The target is a globin from Seminavis robusta: MSFNSLFDATSYFETVSEVSESWDLVKNTPNHSEILGTHLFRRMYETAPNDVIWKAYSFSREDVEEKSEKFLVFAKRFTRMLDVAVSMLGPDLDTLQEAMYDLGAMHERYEVMPHHYDLMGEALVYALEHVLEPHHYTPATKKAWKELYAFMAENMMEGASDLW

The starting nanobody, numbered sequentially along its chain: QVQLQESGGGLVQAGGSLRLSCAVSGSDFLLVLMGWYRQAPGKQREFVASILLPPMILYRDSVKGRFTISRDNAKNTVYLQMNSLKPEDTAVYYCNAHVLGLSGRPKISSYWGQGTQVTVSS

All structures and binding effects here are predictions, not measurements, and may be mistaken.

## Candidate 1

What follows from swapping the binder's I to L at position 57 in CDR2 and P to D at position 106 in CDR3?

Prediction: A large predicted loss, leaving the starting design as the incumbent. Binder I57 pairs its backbone with target A56, and binder P106 rests against target M88 and T95. The candidate cannot be placed reliably. A charge beside the methionine may be costly, but neither swap is isolated here.

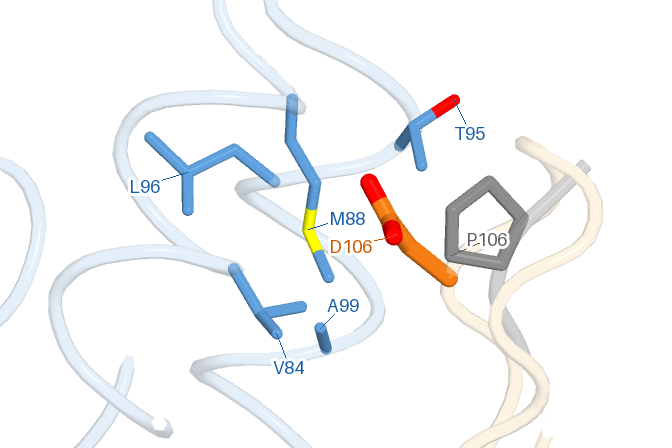
P to D at position 106, overlaid on the incumbent's pose near target M88 and T95, with the old side chain gray, the new orange and target residues blue. The close-ups each come from a single predicted structure, whose polar contacts are dashed; the text counts only contacts that most of the models share.

## Candidate 2

How does the binder fare with L to F at position 52 in CDR2 and L to M at position 100 in CDR3?

Prediction: Predicted affinity falls sharply, and both swaps are dropped. The first leucine meets target M106, H107 and Y110, and the second meets target V84 and M88. No dependable complex emerges. Both replacements are hydrophobic, so shape may be the difficulty.

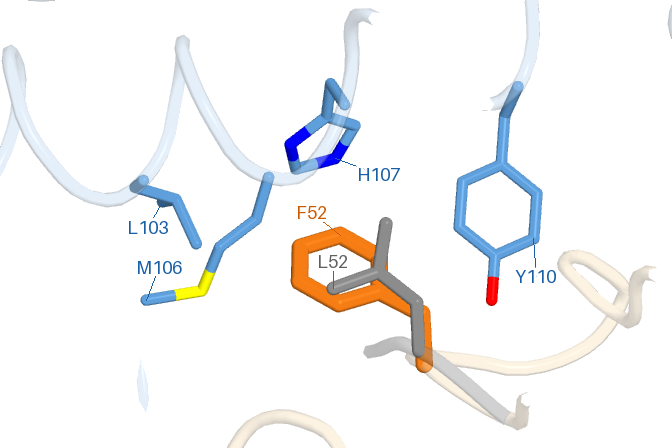
L to F at position 52, overlaid on the incumbent's pose near target M106, H107 and Y110.

## Candidate 3

What happens with L to I at position 30 in CDR1, plus P to I at position 54, P to G at position 55 and L to A at position 58 in CDR2?

Prediction: The modelled interface improves, and this becomes the incumbent. Binder I54 lies against target Y57 and F78, where proline only grazed the surface. Binder G55 gives up packing against an aromatic patch but keeps the backbone hydrogen bonds to target S58. Binder I30 exchanges target M81 for V84, and binder A58 still reaches target R109 and Y110. Removing consecutive prolines may let the loop seat a hydrophobic side chain more deeply, though no single swap can be credited.

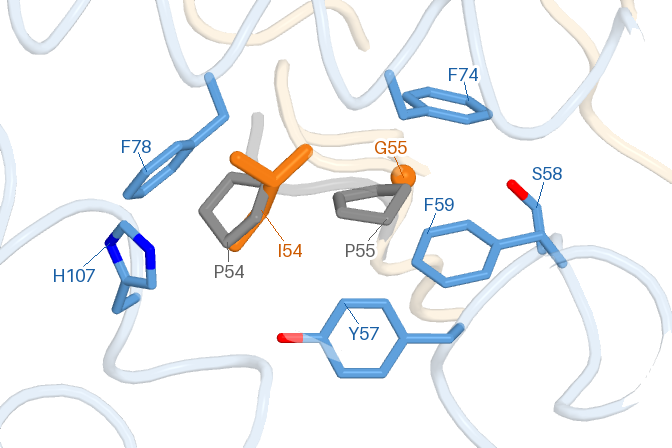
P to G at position 55 and P to I at position 54, with target Y57, S58, F74 and F78.

## Candidate 4

What is the effect of S to R at position 50 in CDR2 with I to L at position 108 in CDR3?

Prediction: The predicted effect is strongly negative, so the incumbent stands. Binder S50 hydrogen-bonds to target Y110, while binder I108 contacts target D102 and M106. The new contacts are too uncertain to read, but a long, positive arginine plausibly fits badly near target R109.

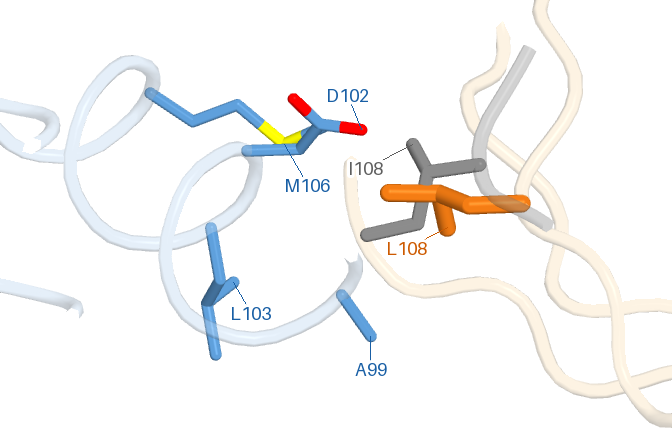
I to L at position 108, with target D102, L103 and M106.

## Candidate 5

What does L to E at position 33 in CDR1 do?

Prediction: Predicted affinity rises, and the swap is carried forward. Leucine offered only nonpolar contact with target M106 and Y110. Glutamate still lies against that tyrosine, hydrogen-bonds to it and forms a salt bridge with target R109. Matching both polar groups probably explains the gain.

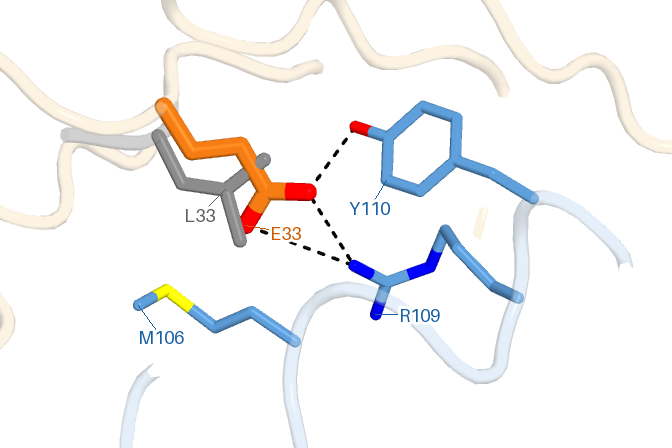
L to E at position 33, with target M106, R109 and Y110.

## Candidate 6

How does V to L at position 32 in CDR1 compare with the incumbent?

Prediction: It is a much poorer predicted binder and is set aside. Valine touches target M106, whereas the leucine variant finds no trustworthy placement. The contacts do not explain why one extra carbon matters so much in this background.

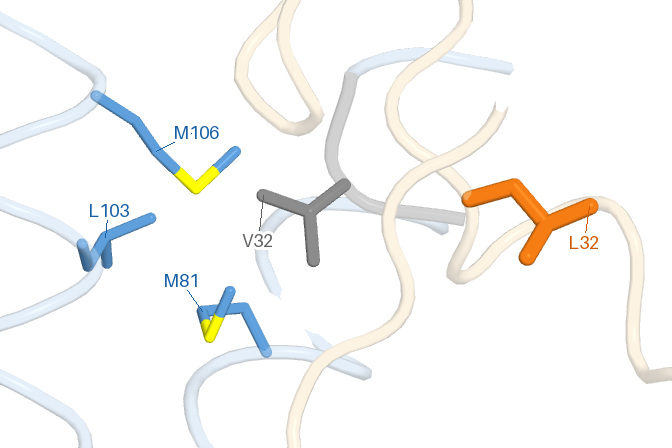
V to L at position 32, with target M81, L103 and M106.

## Candidate 7

What comes of F to I at position 29 in CDR1 and L to I at position 102 in CDR3?

Prediction: Predicted affinity holds about level, and neither swap is kept. Binder position 29 goes from brushing target R80 to making a backbone hydrogen bond with it. Either isomer at position 102 covers target V84, while binder I108 slips off target L103.

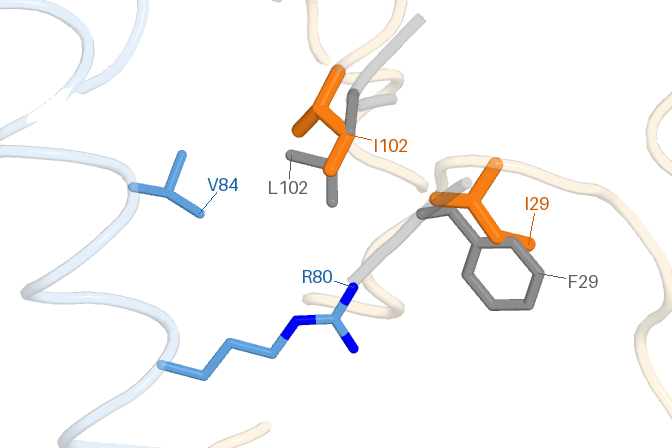
L to I at position 102 and F to I at position 29, with target R80 and V84.

## Candidate 8

What changes with S to I at position 50?

Prediction: The modelled interface deteriorates greatly, so serine stays. Isoleucine presses against target R109 and Y110 but has no hydroxyl to bond with the tyrosine. Binder E33 also loses its salt bridge, suggesting that added bulk disturbs the neighboring polar network.

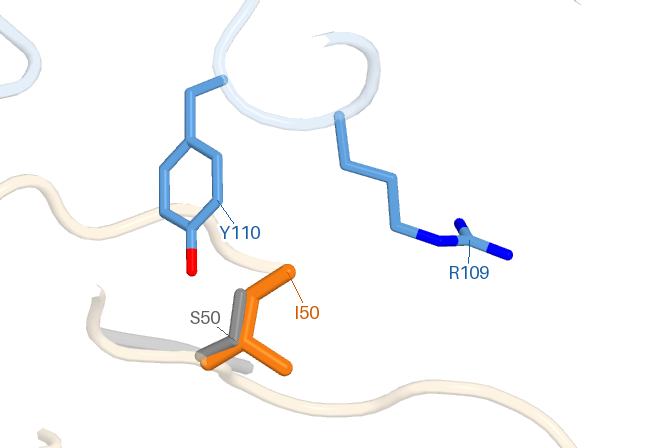
S to I at position 50, with target R109 and Y110.

## Candidate 9

Where do F to G at position 29, S to F at position 50, G to F at position 55 and L to G at position 102 lead?

Prediction: To a large predicted loss, and all are discarded. Binder F55 reaches target Y57, F59 and F74, but binder F50 lacks serine's bond to target Y110, and binder G102 leaves target V84. The salt bridge from binder R105 to target E98 also disappears. Bulk at position 50 is one plausible cause among several.

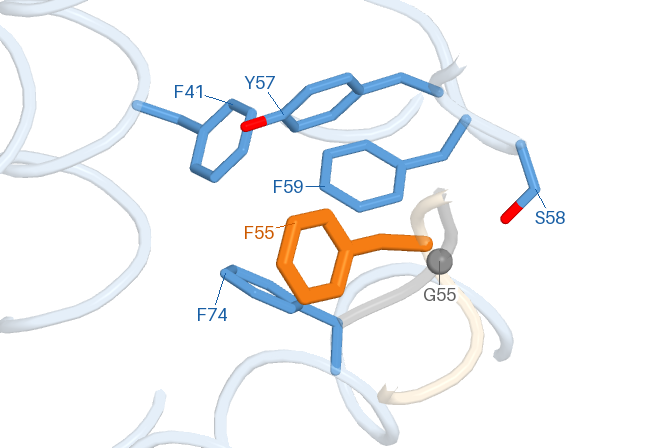
G to F at position 55, with target Y57, S58, F59 and F74.

## Candidate 10

What results from S to Q at position 50 with I to V at position 51, both in CDR2?

Prediction: Predicted affinity falls steeply, and the incumbent remains. Glutamine still hydrogen-bonds to target Y110, but binder E33 loses its bonds to target R109 and Y110. Position 51 has little contact either way, so the longer glutamine may be displacing the glutamate.

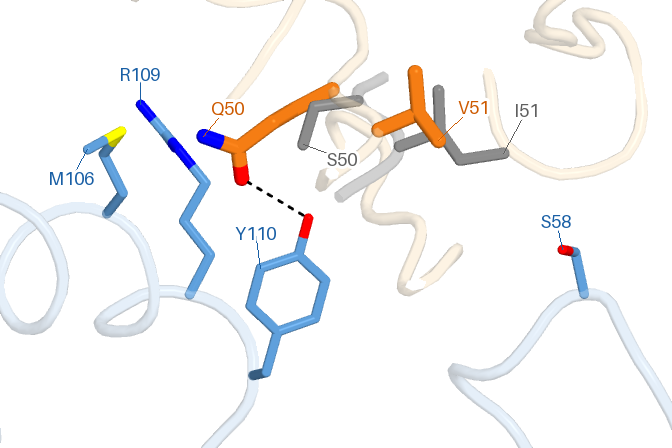
S to Q at position 50 and I to V at position 51, with target S58, R109 and Y110.

## Candidate 11

What does I to L at position 57 do alone?

Prediction: The predicted effect is roughly neutral, and isoleucine is retained. Both residues bond through their backbone to target A56 and lean on target S58. This points toward the aspartate as the problem in candidate 1, although the background differs.

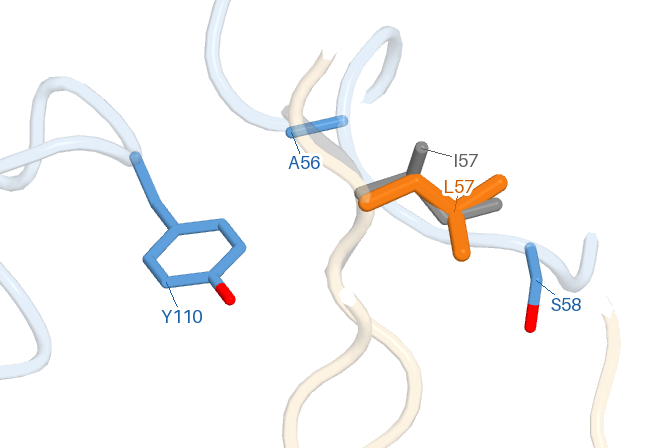
I to L at position 57, with target A56 and S58.

## Candidate 12

How do F to P at position 29 and I to Y at position 54 play out?

Prediction: There is little predicted change, and the incumbent stays. Binder Y54 keeps target F78 and trades target F41 and Y57 for H107, while position 29 remains peripheral. A new salt bridge from binder D28 to target R80 may offset packing lost elsewhere.

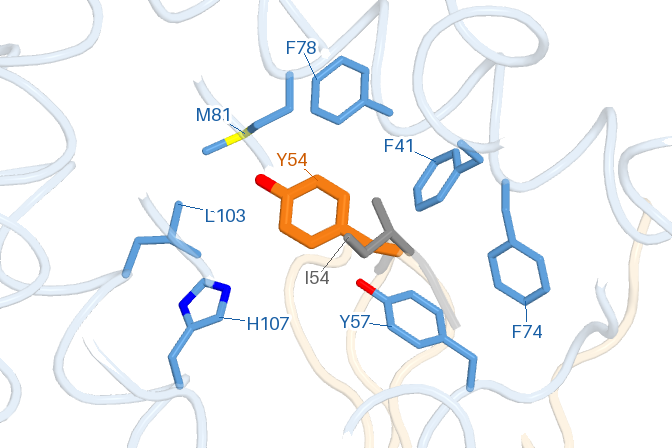
I to Y at position 54, with target F41, Y57, F78 and H107.

## Candidate 13

What should be expected from S to D at position 50?

Prediction: This is a far poorer predicted binder, and it is not adopted. Aspartate hydrogen-bonds to target Y110, as serine does, and adds a salt bridge to target R109. However, binder E33 loses its hold on the tyrosine. Two nearby acids may repel each other and compete for the same partners.

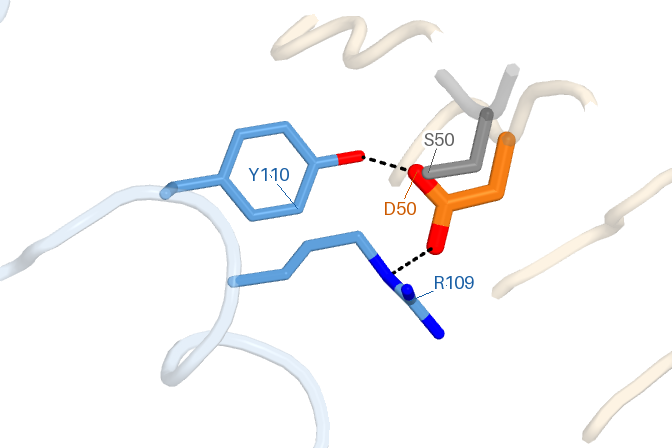
S to D at position 50, with target R109 and Y110.

## Candidate 14

What if CDR1 takes F to Q at position 29 and I to E at position 30?

Prediction: The predicted effect is negative, and neither swap survives. Binder E30 gains a salt bridge with target R80 but gives up target V84, while binder Q29 makes no lasting contact. The charge pair probably cannot repay the lost hydrophobic packing.

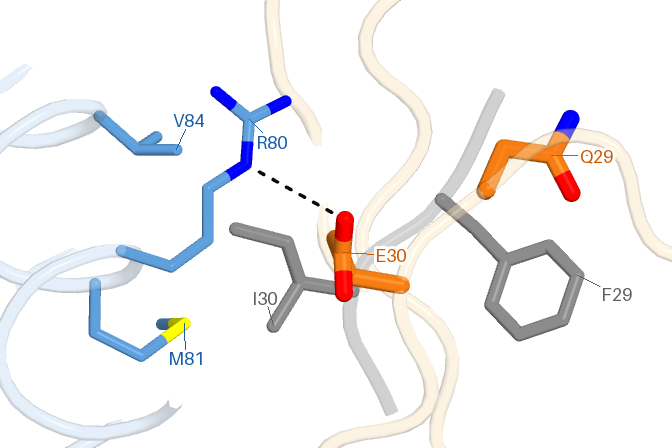
I to E at position 30 and F to Q at position 29, with target R80, M81 and V84.

## Candidate 15

How does the interface respond to I to P at position 57 and L to V at position 100?

Prediction: The modelled interface deteriorates severely, leaving the incumbent in place. Proline has no amide hydrogen, and the backbone bond to target A56 vanishes. The shorter valine keeps target M81 but no longer reaches V84 or M88. Either swap could account for the loss.

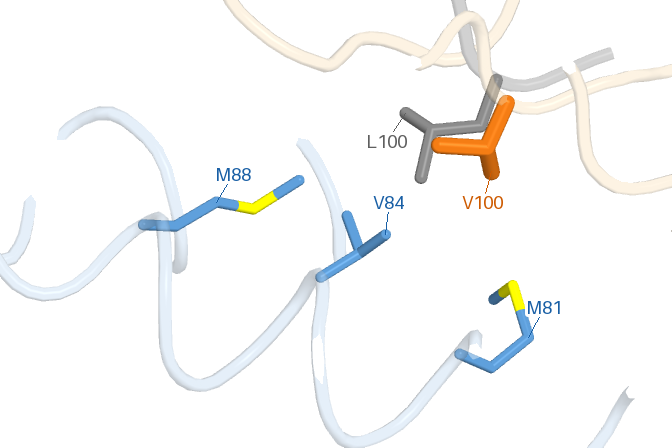
L to V at position 100, with target M81, V84 and M88.

## Candidate 16

What do L to K at position 53 and I to Y at position 57 bring to CDR2?

Prediction: A heavy predicted loss, so both are dropped. The new tyrosine preserves isoleucine's contacts with target A56 and S58. Lysine, like leucine, lies against target R77, but carries the same charge as the arginine. Repulsion is a likely contributor, and contacts with target F78, M81 and V84 are lost too.

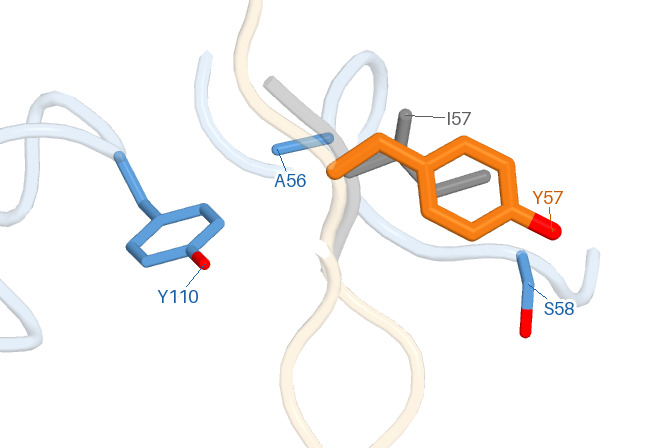
I to Y at position 57, with target A56, S58 and Y110.

## Candidate 17

What is the outcome of I to W at position 30?

Prediction: Predicted affinity falls, and isoleucine stays. Tryptophan keeps target R80 but misses V84, while binder L100 and L102 lose target M81 and V84, respectively. The large ring may keep neighboring side chains from settling on this helix.

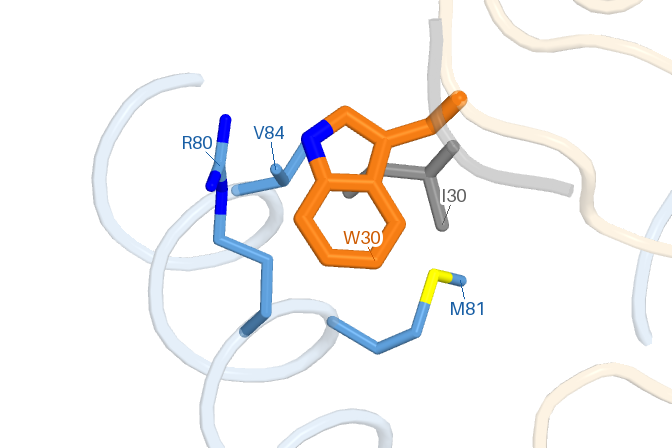
I to W at position 30, with target R80, M81 and V84.

## Candidate 18

What happens when V to L at position 32 accompanies L to F at position 53?

Prediction: The pair gives a predicted gain and becomes the incumbent. Binder F53 keeps target R77 and adds M81, plausibly because an aromatic face suits both arginine and methionine. Binder L32 holds target M106 as valine did, and binder I108 gains target A99. Since the position 32 swap alone is a large predicted loss, the benefit seems to come from phenylalanine or from the pairing.

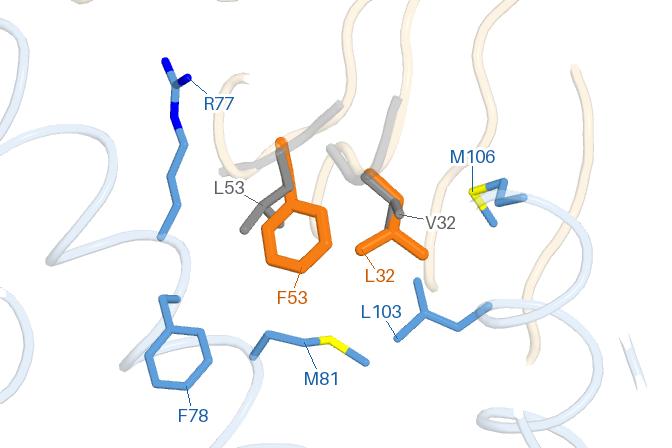
L to F at position 53 and V to L at position 32, with target R77, M81 and M106.

## What the predictions favor

Candidate 18 is the best overall and a far better predicted binder than the start, carrying the swaps of candidates 3, 5 and 18: QVQLQESGGGLVQAGGSLRLSCAVSGSDFILLEMGWYRQAPGKQREFVASILFIGMIAYRDSVKGRFTISRDNAKNTVYLQMNSLKPEDTAVYYCNAHVLGLSGRPKISSYWGQGTQVTVSS

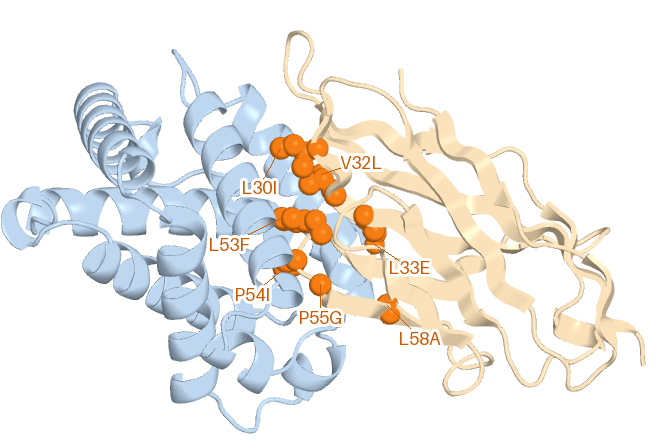
The whole final complex, with the target pale blue, the binder pale orange and side chains that differ from the start as orange spheres.

The predictions favor hydrophobic coverage of the target's helices. Binder I30, L100, L102 and P106 cover the patch around target V84 and M88, while binder L32, L52 and I108 surround target M106. Binder F53 meets target R77 and M81, and a sizeable hydrophobic residue at position 54 reaches target F78.

They also favor precise polar contacts: binder E33 engaging target R109 and Y110 with the small binder S50 alongside, backbone bonds from binder positions 55 and 57 to target S58 and A56, and binder R105 paired with target E98.

They disfavor every larger replacement tried at binder position 50, tryptophan at 30, and leucine at 32 without phenylalanine at 53. With less certainty, because the swaps come in combination, they also argue against acids at binder positions 30 and 106, lysine at 53, proline at 57 and a shorter side chain at 100.